# Nanobody substitutions against a Gimesia DUF2283 domain-containing protein

Target sequence: MTNKKFHLQQHPGAAYLKLPDYPEKLAPGEIAIAKSVDIHSLIEDYDGPRLCLDFDQAGRPIGIEIVYSGDEYD

Starting nanobody (VHH): QVQLVESGGGLVQAGGSLRLSCAASRSFSDLRSIGWYRQAPGKQRELVADILIGGYTEYADSVKGRFTIARDNAKNTAYLQMNSLKPEDTAVYYCNALWLDSDVGNLWGQGTQVTVSS

Predicted starting complex, target first:
């Protein structure tokens, strides 16, 4: 049975949420993450973990990384 | 401009090990991801391993348990430890990195040859 699913992978200080469009196999010459946006930077006075939204080459959102132990604060 | 410099390739006998390095001329402070792709003669380029800023890793099924990706943010360098090498691992290995700064974006190294003899 194959379905588009959410997959959460956790490790110390961070987690990655694969969205249903996350590719199970890349087409030849493709990269998984073609673009990313720090969505936390869109929020004034944000004091939470870093939130990175990843996109494929077609512009579809494919994953979110939540990072508590990153050194991404200005 | 930002450059990725790969090293550590070479000729090795089956069952051996190599460690590839990818050193960036830009700080990893705003790096989103860095990883390795490979292209064997007559084949298309495939993902080998990728590591994200938060530590999430992705591996091709064919290398799981044998290859390990890591990075050293202080040195702006990523490493691919390749153990239990097989002739089918023979390929040009390309470093690929994505920075959050859109003016930098996604970059490729020029590749390093890995040849595994039987």
């Amino acid at each position: 049975m194959t379905n588009k699913k959410f997959h959460l992978q956790q490790h110390p200080g961070a987690a990655y949420l694969k969205l249903p469009d996350y590719p199970e196999k890349l087409a030849p010459g493709e990269i998984a993450i073609a673009k990313s946006v720090d969505i936390h930077s869109l929020i004034e006075d944000y004091d939470g973990p870093r939130l990175c939204l990843d996109f494929d080459q077609a512009g579809r959102p494919i994953g979110i990384e939540i990072v508590y132990s990153g050194d991404e604060y200005d | 401009q930002v450059q990725l410099v790969e090293s550590g390739g070479g000729l090795v006998q089956a069952g051996g090990s190599l460690r590839l390095s990818c050193a960036a001329s830009r700080s990893f402070s705003d790096l989103r991801s860095i990883g390795w792709y490979r292209q064997a003669p007559g084949k298309q380029r495939e993902l080998v391993a990728d590591i994200l800023i938060g530590g999430y890793t992705e591996y091709a099924d064919s290398v799981k348990g044998r290859f390990t990706i890591a990075r050293d943010n202080a040195k702006n360098t990523a490493y691919l430890q390749m153990n239990s090498l097989k002739p089918e691992d023979t390929a040009v290995y390309y470093c690929n990195a994505l920075w959050l700064d859109s003016d930098v974006g996604n970059l490729w190294g020029q590749g390093t040859q890995v040849t595994v003899s039987s």

The site on this DUF2283 protein spans several strands and adjoining loops. It combines nonpolar surface, including target Tyr16, Ile31 and Ile33, with charged groups, including target Asp38, Arg50, Asp54 and Glu65. The nanobody meets it with its framework and its three binding loops, CDR1 to CDR3.

All structures and binding outcomes here are computed, not measured. Numbering runs sequentially along each chain, and residues belong to the nanobody unless marked as the target's. Each candidate is made from, and compared with, the working design, meaning the best so far.

## p.Tyr56Phe and p.Leu100Ile

What happens when CDR2 loses a hydroxyl and a CDR3 side chain moves its branch?

Prediction: Binding is stronger, and both substitutions enter the working design. Tyr56 hydrogen-bonds to target His11 and Lys18. Phe56 gives up those bonds but lies against a broader patch, adding target Gln10, Ala14, Ala15 and Glu65. Ile100 keeps leucine's contacts with target Ser36 and Asp38 and adds target Val37. Improved packing may explain the gain, though neither substitution is tested alone.

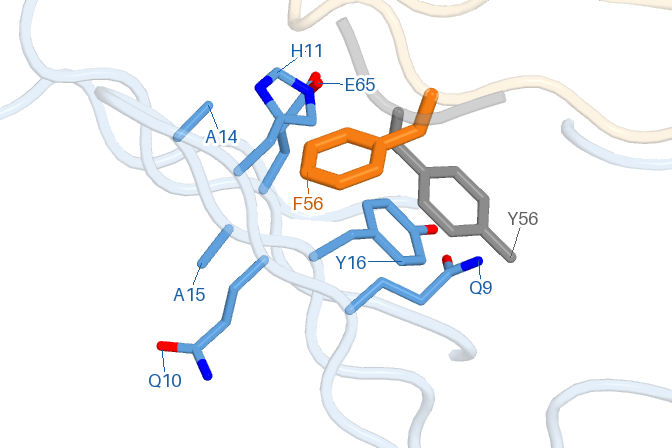
The p.Tyr56Phe site, with the old side chain gray, the new one orange, and target residues including His11 and Tyr16 blue. Each close-up shows one of several predicted models, with close polar atoms joined by dashes; the discussion ignores those that don't recur across predictions.

## p.Gly54Asp and p.Ile100Pro

How does the design respond to an acid in CDR2 and a proline in CDR3?

Prediction: The calculation strongly disfavors this candidate. It yields no reliable bound arrangement, so explanations are tentative. The Gly54 backbone hydrogen-bonds to target Glu65, which could repel an aspartate, while proline could distort the loop where Ile100 rests on target Ser36 to Asp38.

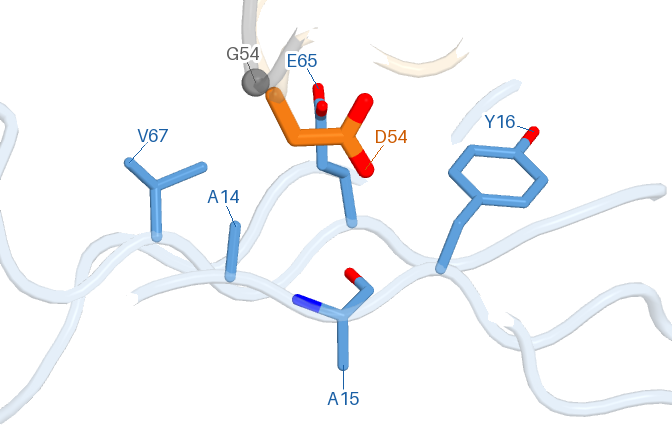
The p.Gly54Asp variant laid onto the earlier pose, near target Glu65 and Val67.

## p.Arg32Lys and p.Asp101Asn

What follows from exchanging basic residues in CDR1 and removing a charge from CDR3?

Prediction: Binding is much stronger, and both substitutions are carried forward. In the preceding design, Arg32 touches target Ser36 and Cys52, whereas Lys32 forms salt bridges with target Asp54 and Glu65. Arginine makes those bridges in the starting model, however, so they are not unique to lysine.

Asn101 keeps the backbone pairing with target Ser36 and adds a hydrogen bond to the backbone of target Asp38. Unlike aspartate, its neutral side chain can donate such a bond. Either substitution, or both, could supply the gain.

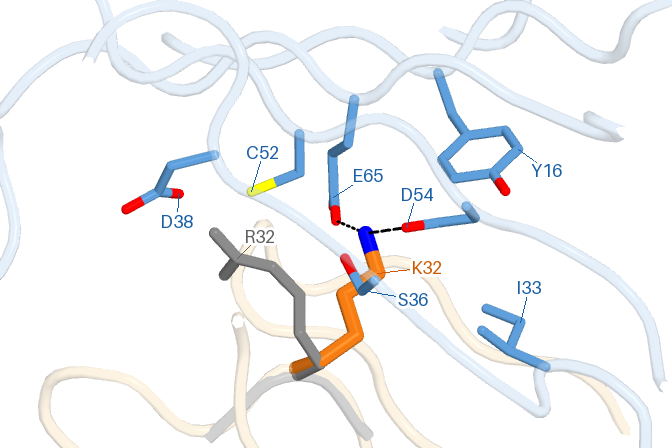
The p.Arg32Lys site with target Ser36, Asp54 and Glu65.

## p.Asp30Glu and p.Asn106Gly

What comes of lengthening a CDR1 acid and removing a CDR3 side chain?

Prediction: The pair is disfavored. Glu30 retains the salt bridge to target Arg50 but brings its charge close to target Asp38. Gly106 loses asparagine's packing against target Ile31 and its hydrogen bond to the target Ile33 backbone. Both repulsion and a looser loop could contribute.

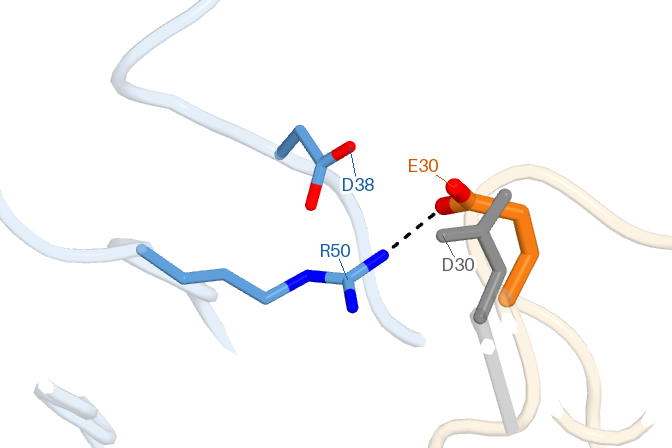
The p.Asp30Glu site with target Asp38 and Arg50.

## p.Asp30Lys and p.Phe56Leu

How do a reversed charge in CDR1 and an aliphatic side chain in CDR2 fare?

Prediction: This candidate is expected to bind more weakly. Lys30 cannot replace aspartate's salt bridge to the positive target Arg50. Leu56 covers less surface than the flat ring, losing target Gln10, Ala14 and Glu65. Either loss could matter.

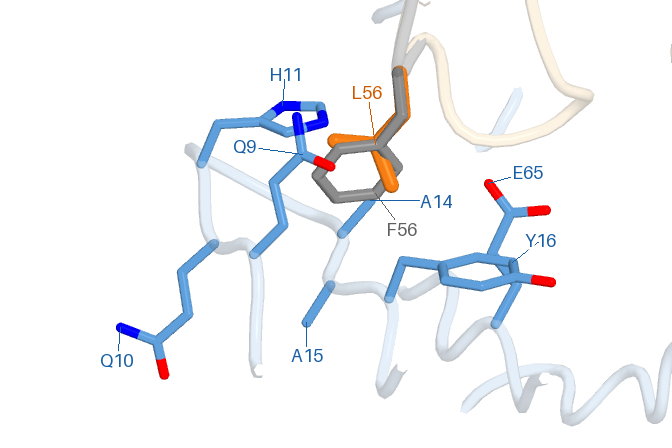
The p.Phe56Leu site with target Gln10, Ala14 and Tyr16.

## p.Asn101Asp and p.Asn106Gly

What if two CDR3 asparagines become aspartate and glycine?

Prediction: Computed binding is weaker. Asp101 still pairs with the target Ser36 backbone but loses the bond to target Asp38. Gly106 again lets go of target Ile31 and Ile33. Both glycine candidates are disfavored, suggesting that the Asn106 side chain helps anchor CDR3.

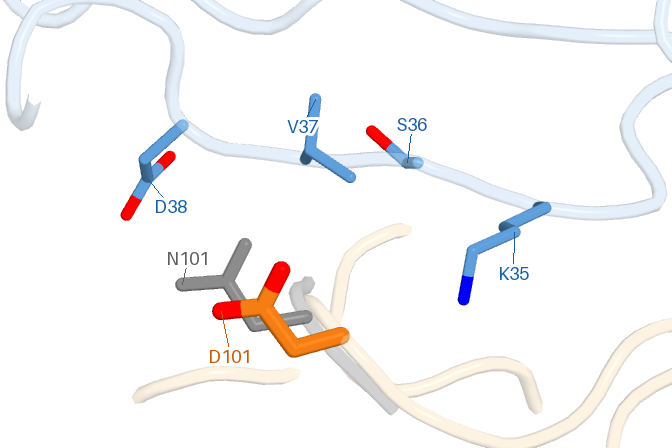
The p.Asn101Asp site beside target Lys35 to Asp38.

## p.Ile100Leu and p.Asn101Asp

What does restoring two starting residues in CDR3 do?

Prediction: The calculation disfavors the reversal. Leu100 touches target Ser36 but lacks isoleucine's contacts with target Val37 and Arg50, and Asp101 holds no lasting contact. Asn106 also loses its hold, so the effect appears to spread along the loop.

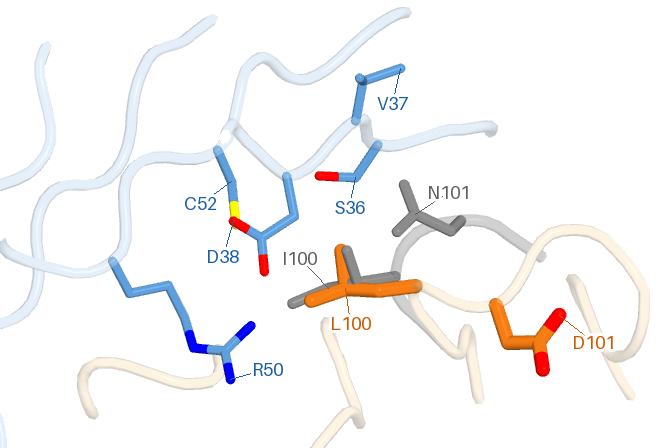
The p.Ile100Leu and p.Asn101Asp sites with target Val37, Asp38 and Arg50.

## p.Asn101Phe and p.Asn106Leu

How do hydrophobic residues compare with the CDR3 amides?

Prediction: Binding is far weaker in the calculation. No dependable pose emerges to explain why. The asparagine side chains bond to the backbone at target Asp38 and Ile33, which neither hydrocarbon side chain could do.

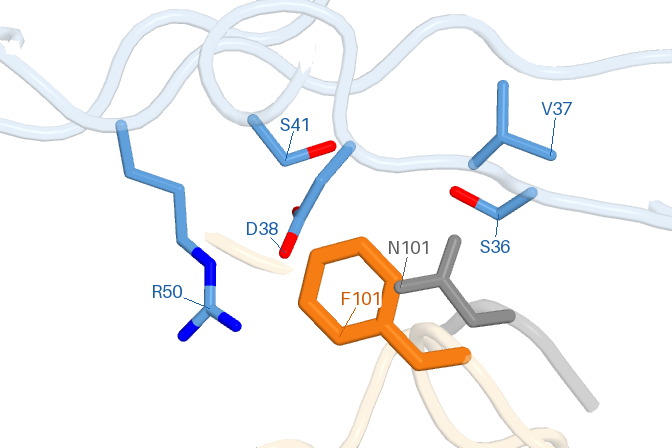
The p.Asn101Phe variant laid onto the earlier pose, near target Ser36 and Asp38.

## p.Gly54Arg and p.Ile100Tyr

What is the effect of larger side chains in both CDR2 and CDR3?

Prediction: The combination is strongly disfavored. Arg54 trades glycine's bond to target Glu65 for contacts with target Val67, Ser69 and Asp74. Tyr100 bonds to target Glu65 but leaves target Val37 and Asp38. Ser29 and framework Tyr37 also lose hydrogen bonds, so the new contacts may come at the expense of overall fit.

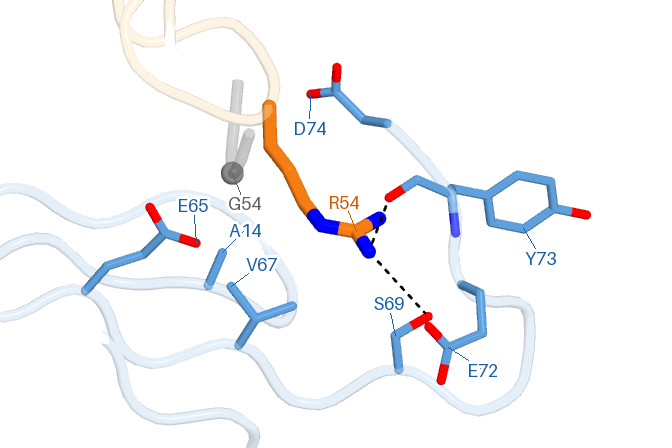
The p.Gly54Arg site with target Val67, Ser69 and Asp74.

## p.Lys32Asn and p.Asn106Met

What happens with an amide in CDR1 and a methionine in CDR3?

Prediction: The nanobody is expected to bind much more weakly, and its pose changes. Asn32 hydrogen-bonds to target Glu65 but, being neutral, cannot form lysine's salt bridges. Met106 meets target Gly13 instead of target Ile31 and Ile33. Losing both anchors may permit the shift.

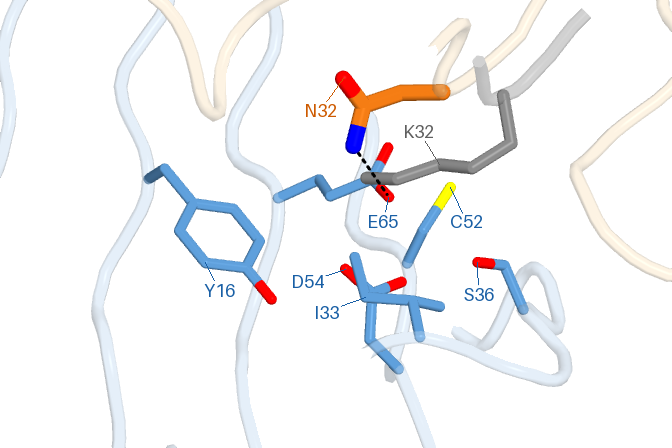
The p.Lys32Asn site with target Asp54 and Glu65.

## p.Leu52Ala and p.Leu98Met

What if a CDR2 leucine is shortened and a CDR3 leucine becomes unbranched?

Prediction: Modelled binding is much weaker. Ala52 no longer reaches target Tyr16, Ile33 or Glu65, probably leaving a gap over largely nonpolar surface. Met98 keeps target Ile33 and Lys35 but loses target Ala34. Framework contacts with target Pro28 and Ala32 disappear too.

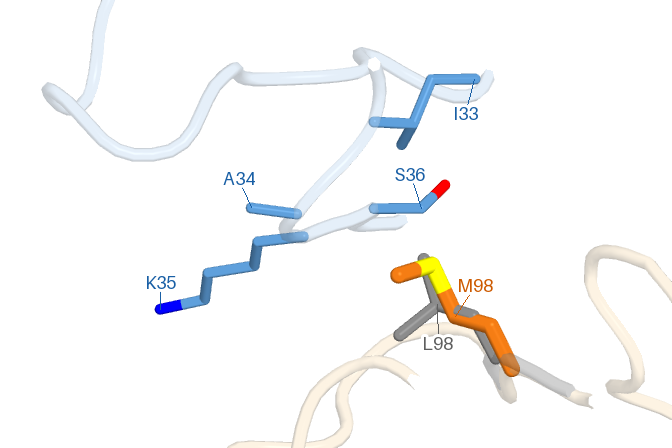
The p.Leu98Met site beside target Ile33 to Ser36.

## p.Leu52Phe and p.Gly54Asn

How does CDR2 respond to an added ring and an amide?

Prediction: This candidate is heavily disfavored. Phe52 stays against target Tyr16 and Ile33 but loses target Glu65, which Asn54 now touches and hydrogen-bonds. Phe56 also leaves that glutamate, while Ser29 and Ile53 leave target Arg50. Crowding within CDR2 is a plausible cause.

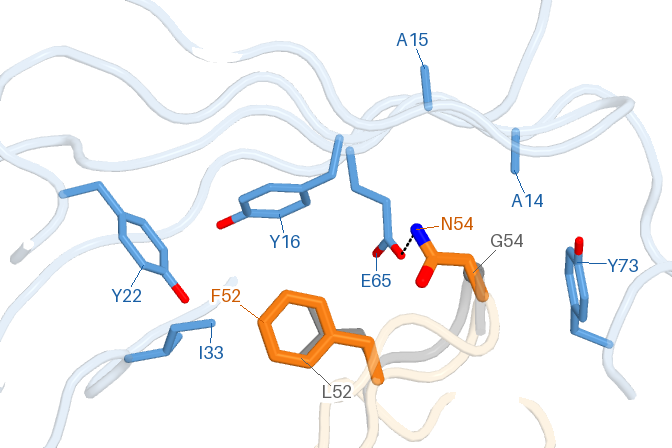
The p.Leu52Phe and p.Gly54Asn sites with target Tyr16, Ile33 and Glu65.

## p.Ile53Trp and p.Gly54Ile

What does more hydrophobic surface in CDR2 do?

Prediction: Binding is computed to be weaker. Trp53 contacts target Glu65 in place of target Arg50. Ile54 packs against target Ala14, Glu65 and Val67, and its backbone bonds to target His11 instead of the glutamate. Ser29, Tyr37 and Leu52 lose contacts, which may outweigh the added packing.

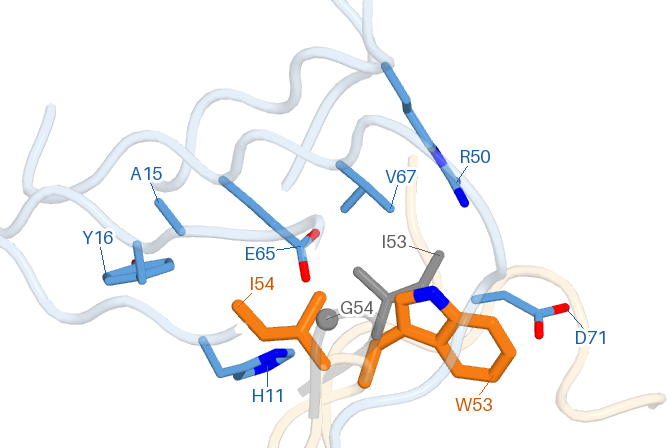
The p.Ile53Trp and p.Gly54Ile sites with target His11, Arg50 and Glu65.

## p.Phe56Asp and p.Ser102Thr

How does an acid in place of the CDR2 ring fare alongside threonine in CDR3?

Prediction: The calculation strongly disfavors the pair and cannot place the nanobody reliably. Ser102 only grazes target Ser36, whereas Phe56 covers a broad patch. The likelier cause is therefore losing the ring and putting a negative charge near target Glu65.

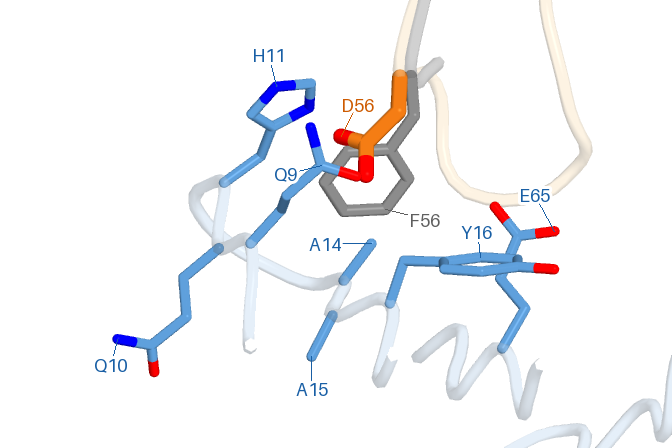
The p.Phe56Asp variant laid onto the earlier pose, near target Tyr16 and Glu65.

## p.Lys32Asn and p.Asn106Arg

What if a positive charge moves from CDR1 to CDR3?

Prediction: Much weaker binding is expected, in a different pose. Asn32 offers a hydrogen bond to target Glu65 in place of the salt bridges, and Arg106 lies against target Tyr73, having left target Ile31 and Ile33. Both Asn32 candidates shift, but both also replace Asn106, so the causes remain entangled.

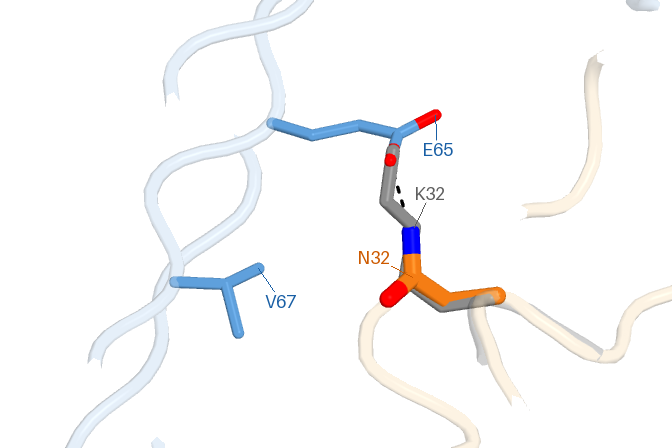
The p.Lys32Asn site near target Glu65 and Val67, with the old binder laid onto the new pose.

## p.Lys32Arg and p.Gly54Asn

What results from restoring arginine in CDR1 and placing asparagine in CDR2?

Prediction: The candidate is strongly disfavored. Arg32 keeps the salt bridges to target Asp54 and Glu65, so lost charge pairing is no explanation. Asn54 touches target Glu65 without glycine's backbone bond, and Ser29, Leu52 and Ile53 lose contacts. This points tentatively to position 54.

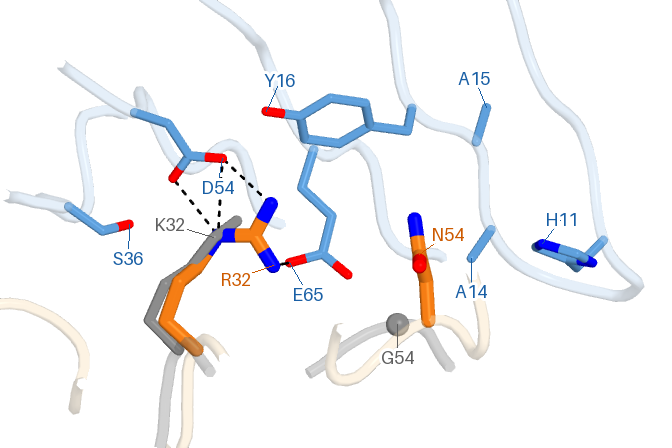
The p.Lys32Arg and p.Gly54Asn sites with target Ser36, Asp54 and Glu65.

## p.Gly54Met and p.Ile100His

How do a flexible CDR2 side chain and a polar CDR3 ring perform?

Prediction: This candidate is modelled to bind more weakly. Met54 exchanges the backbone bond for packing on target Ala14, Glu65 and Val67. His100 hydrogen-bonds to target Ser36 and Asp38 but loses target Val37 and Arg50. Ser29, Leu52 and Ile53 again lose contacts, suggesting a disturbed fit.

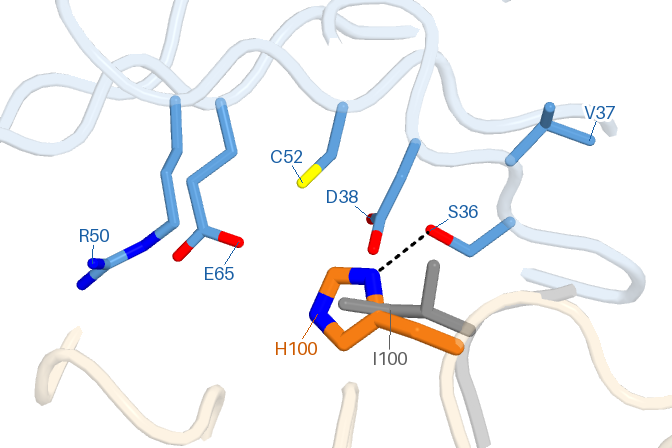
The p.Ile100His site with target Ser36, Asp38 and Cys52.

## p.Gly54Ser and p.Asn101Asp

What do serine in CDR2 and aspartate in CDR3 change?

Prediction: Computed binding is about the same, and the working design stays. Ser54 keeps the backbone bond to target Glu65 and adds bonds to that residue and target His11. Asp101 loses its bond to target Asp38 and sits near that like charge. Gains and losses may cancel, or both may be small.

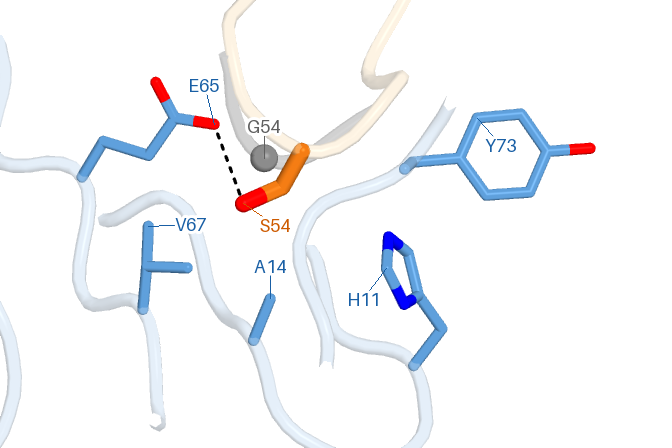
The p.Gly54Ser site with target His11 and Glu65.

## p.Gly54Asn and p.Asn101Asp

What if asparagine in CDR2 accompanies the same aspartate?

Prediction: Binding is expected to be far weaker. Asn54 only brushes target Glu65, while Asp101 keeps its bonds despite the nearby charge of target Asp38. This candidate differs from the previous one only at position 54, so asparagine accounts for the gap between them. Ser29 loses its bond to target Arg50, as in every interpretable pose with a residue larger than serine at 54, suggesting that bulk there displaces neighboring contacts.

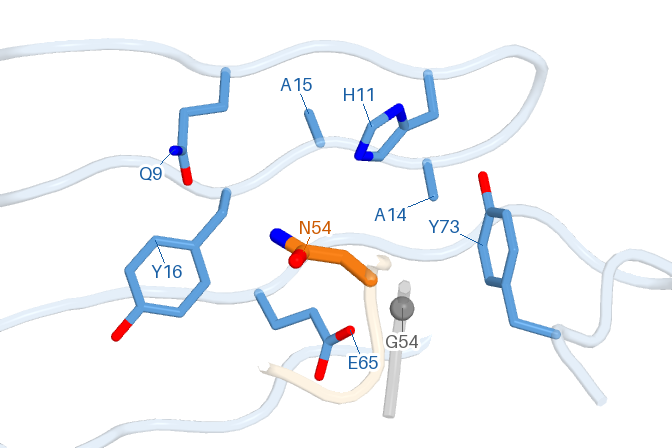
The p.Gly54Asn site with target His11, Ala15 and Glu65.

## The resulting design

The best design combines p.Arg32Lys, p.Tyr56Phe, p.Leu100Ile and p.Asp101Asn. It is predicted to bind much more tightly than the starting nanobody, with a confidently modelled interface.

Final sequence: QVQLVESGGGLVQAGGSLRLSCAASRSFSDLKSIGWYRQAPGKQRELVADILIGGFTEYADSVKGRFTIARDNAKNTAYLQMNSLKPEDTAVYYCNALWINSDVGNLWGQGTQVTVSS

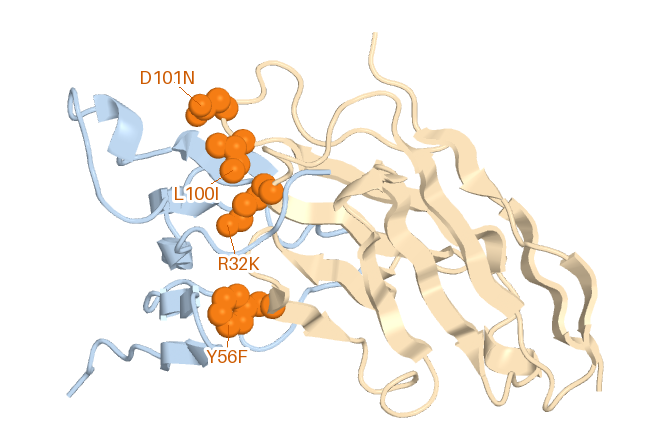
The whole final complex, with the target pale blue, the nanobody pale orange and the substituted side chains as orange spheres.

## What does this target want from a binder?

The predictions favor a positive side chain at position 32, lysine in the best design, facing target Asp54 and Glu65, and a short acid at 30 facing target Arg50. In CDR2 they favor leucine at 52 against target Tyr16 and Ile33, a phenyl ring at 56, and glycine at 54, where serine appears tolerable.

In CDR3, the favored arrangement packs Leu98 and Ile100 along target Ile33 to Asp38, while Asn101 and Asn106 hydrogen-bond to the backbone of that stretch. Framework Tyr37 and Trp108 cover target Ile31, though neither is varied here.

The calculations argue against residues larger than serine at 54, losing the ring at 56, shrinking Leu52, removing the charge at 32 and replacing Asn106. Because the substitutions come in pairs, most of these preferences are inferences. Across the candidates, new local contacts seldom improve predicted binding when established ones are lost elsewhere.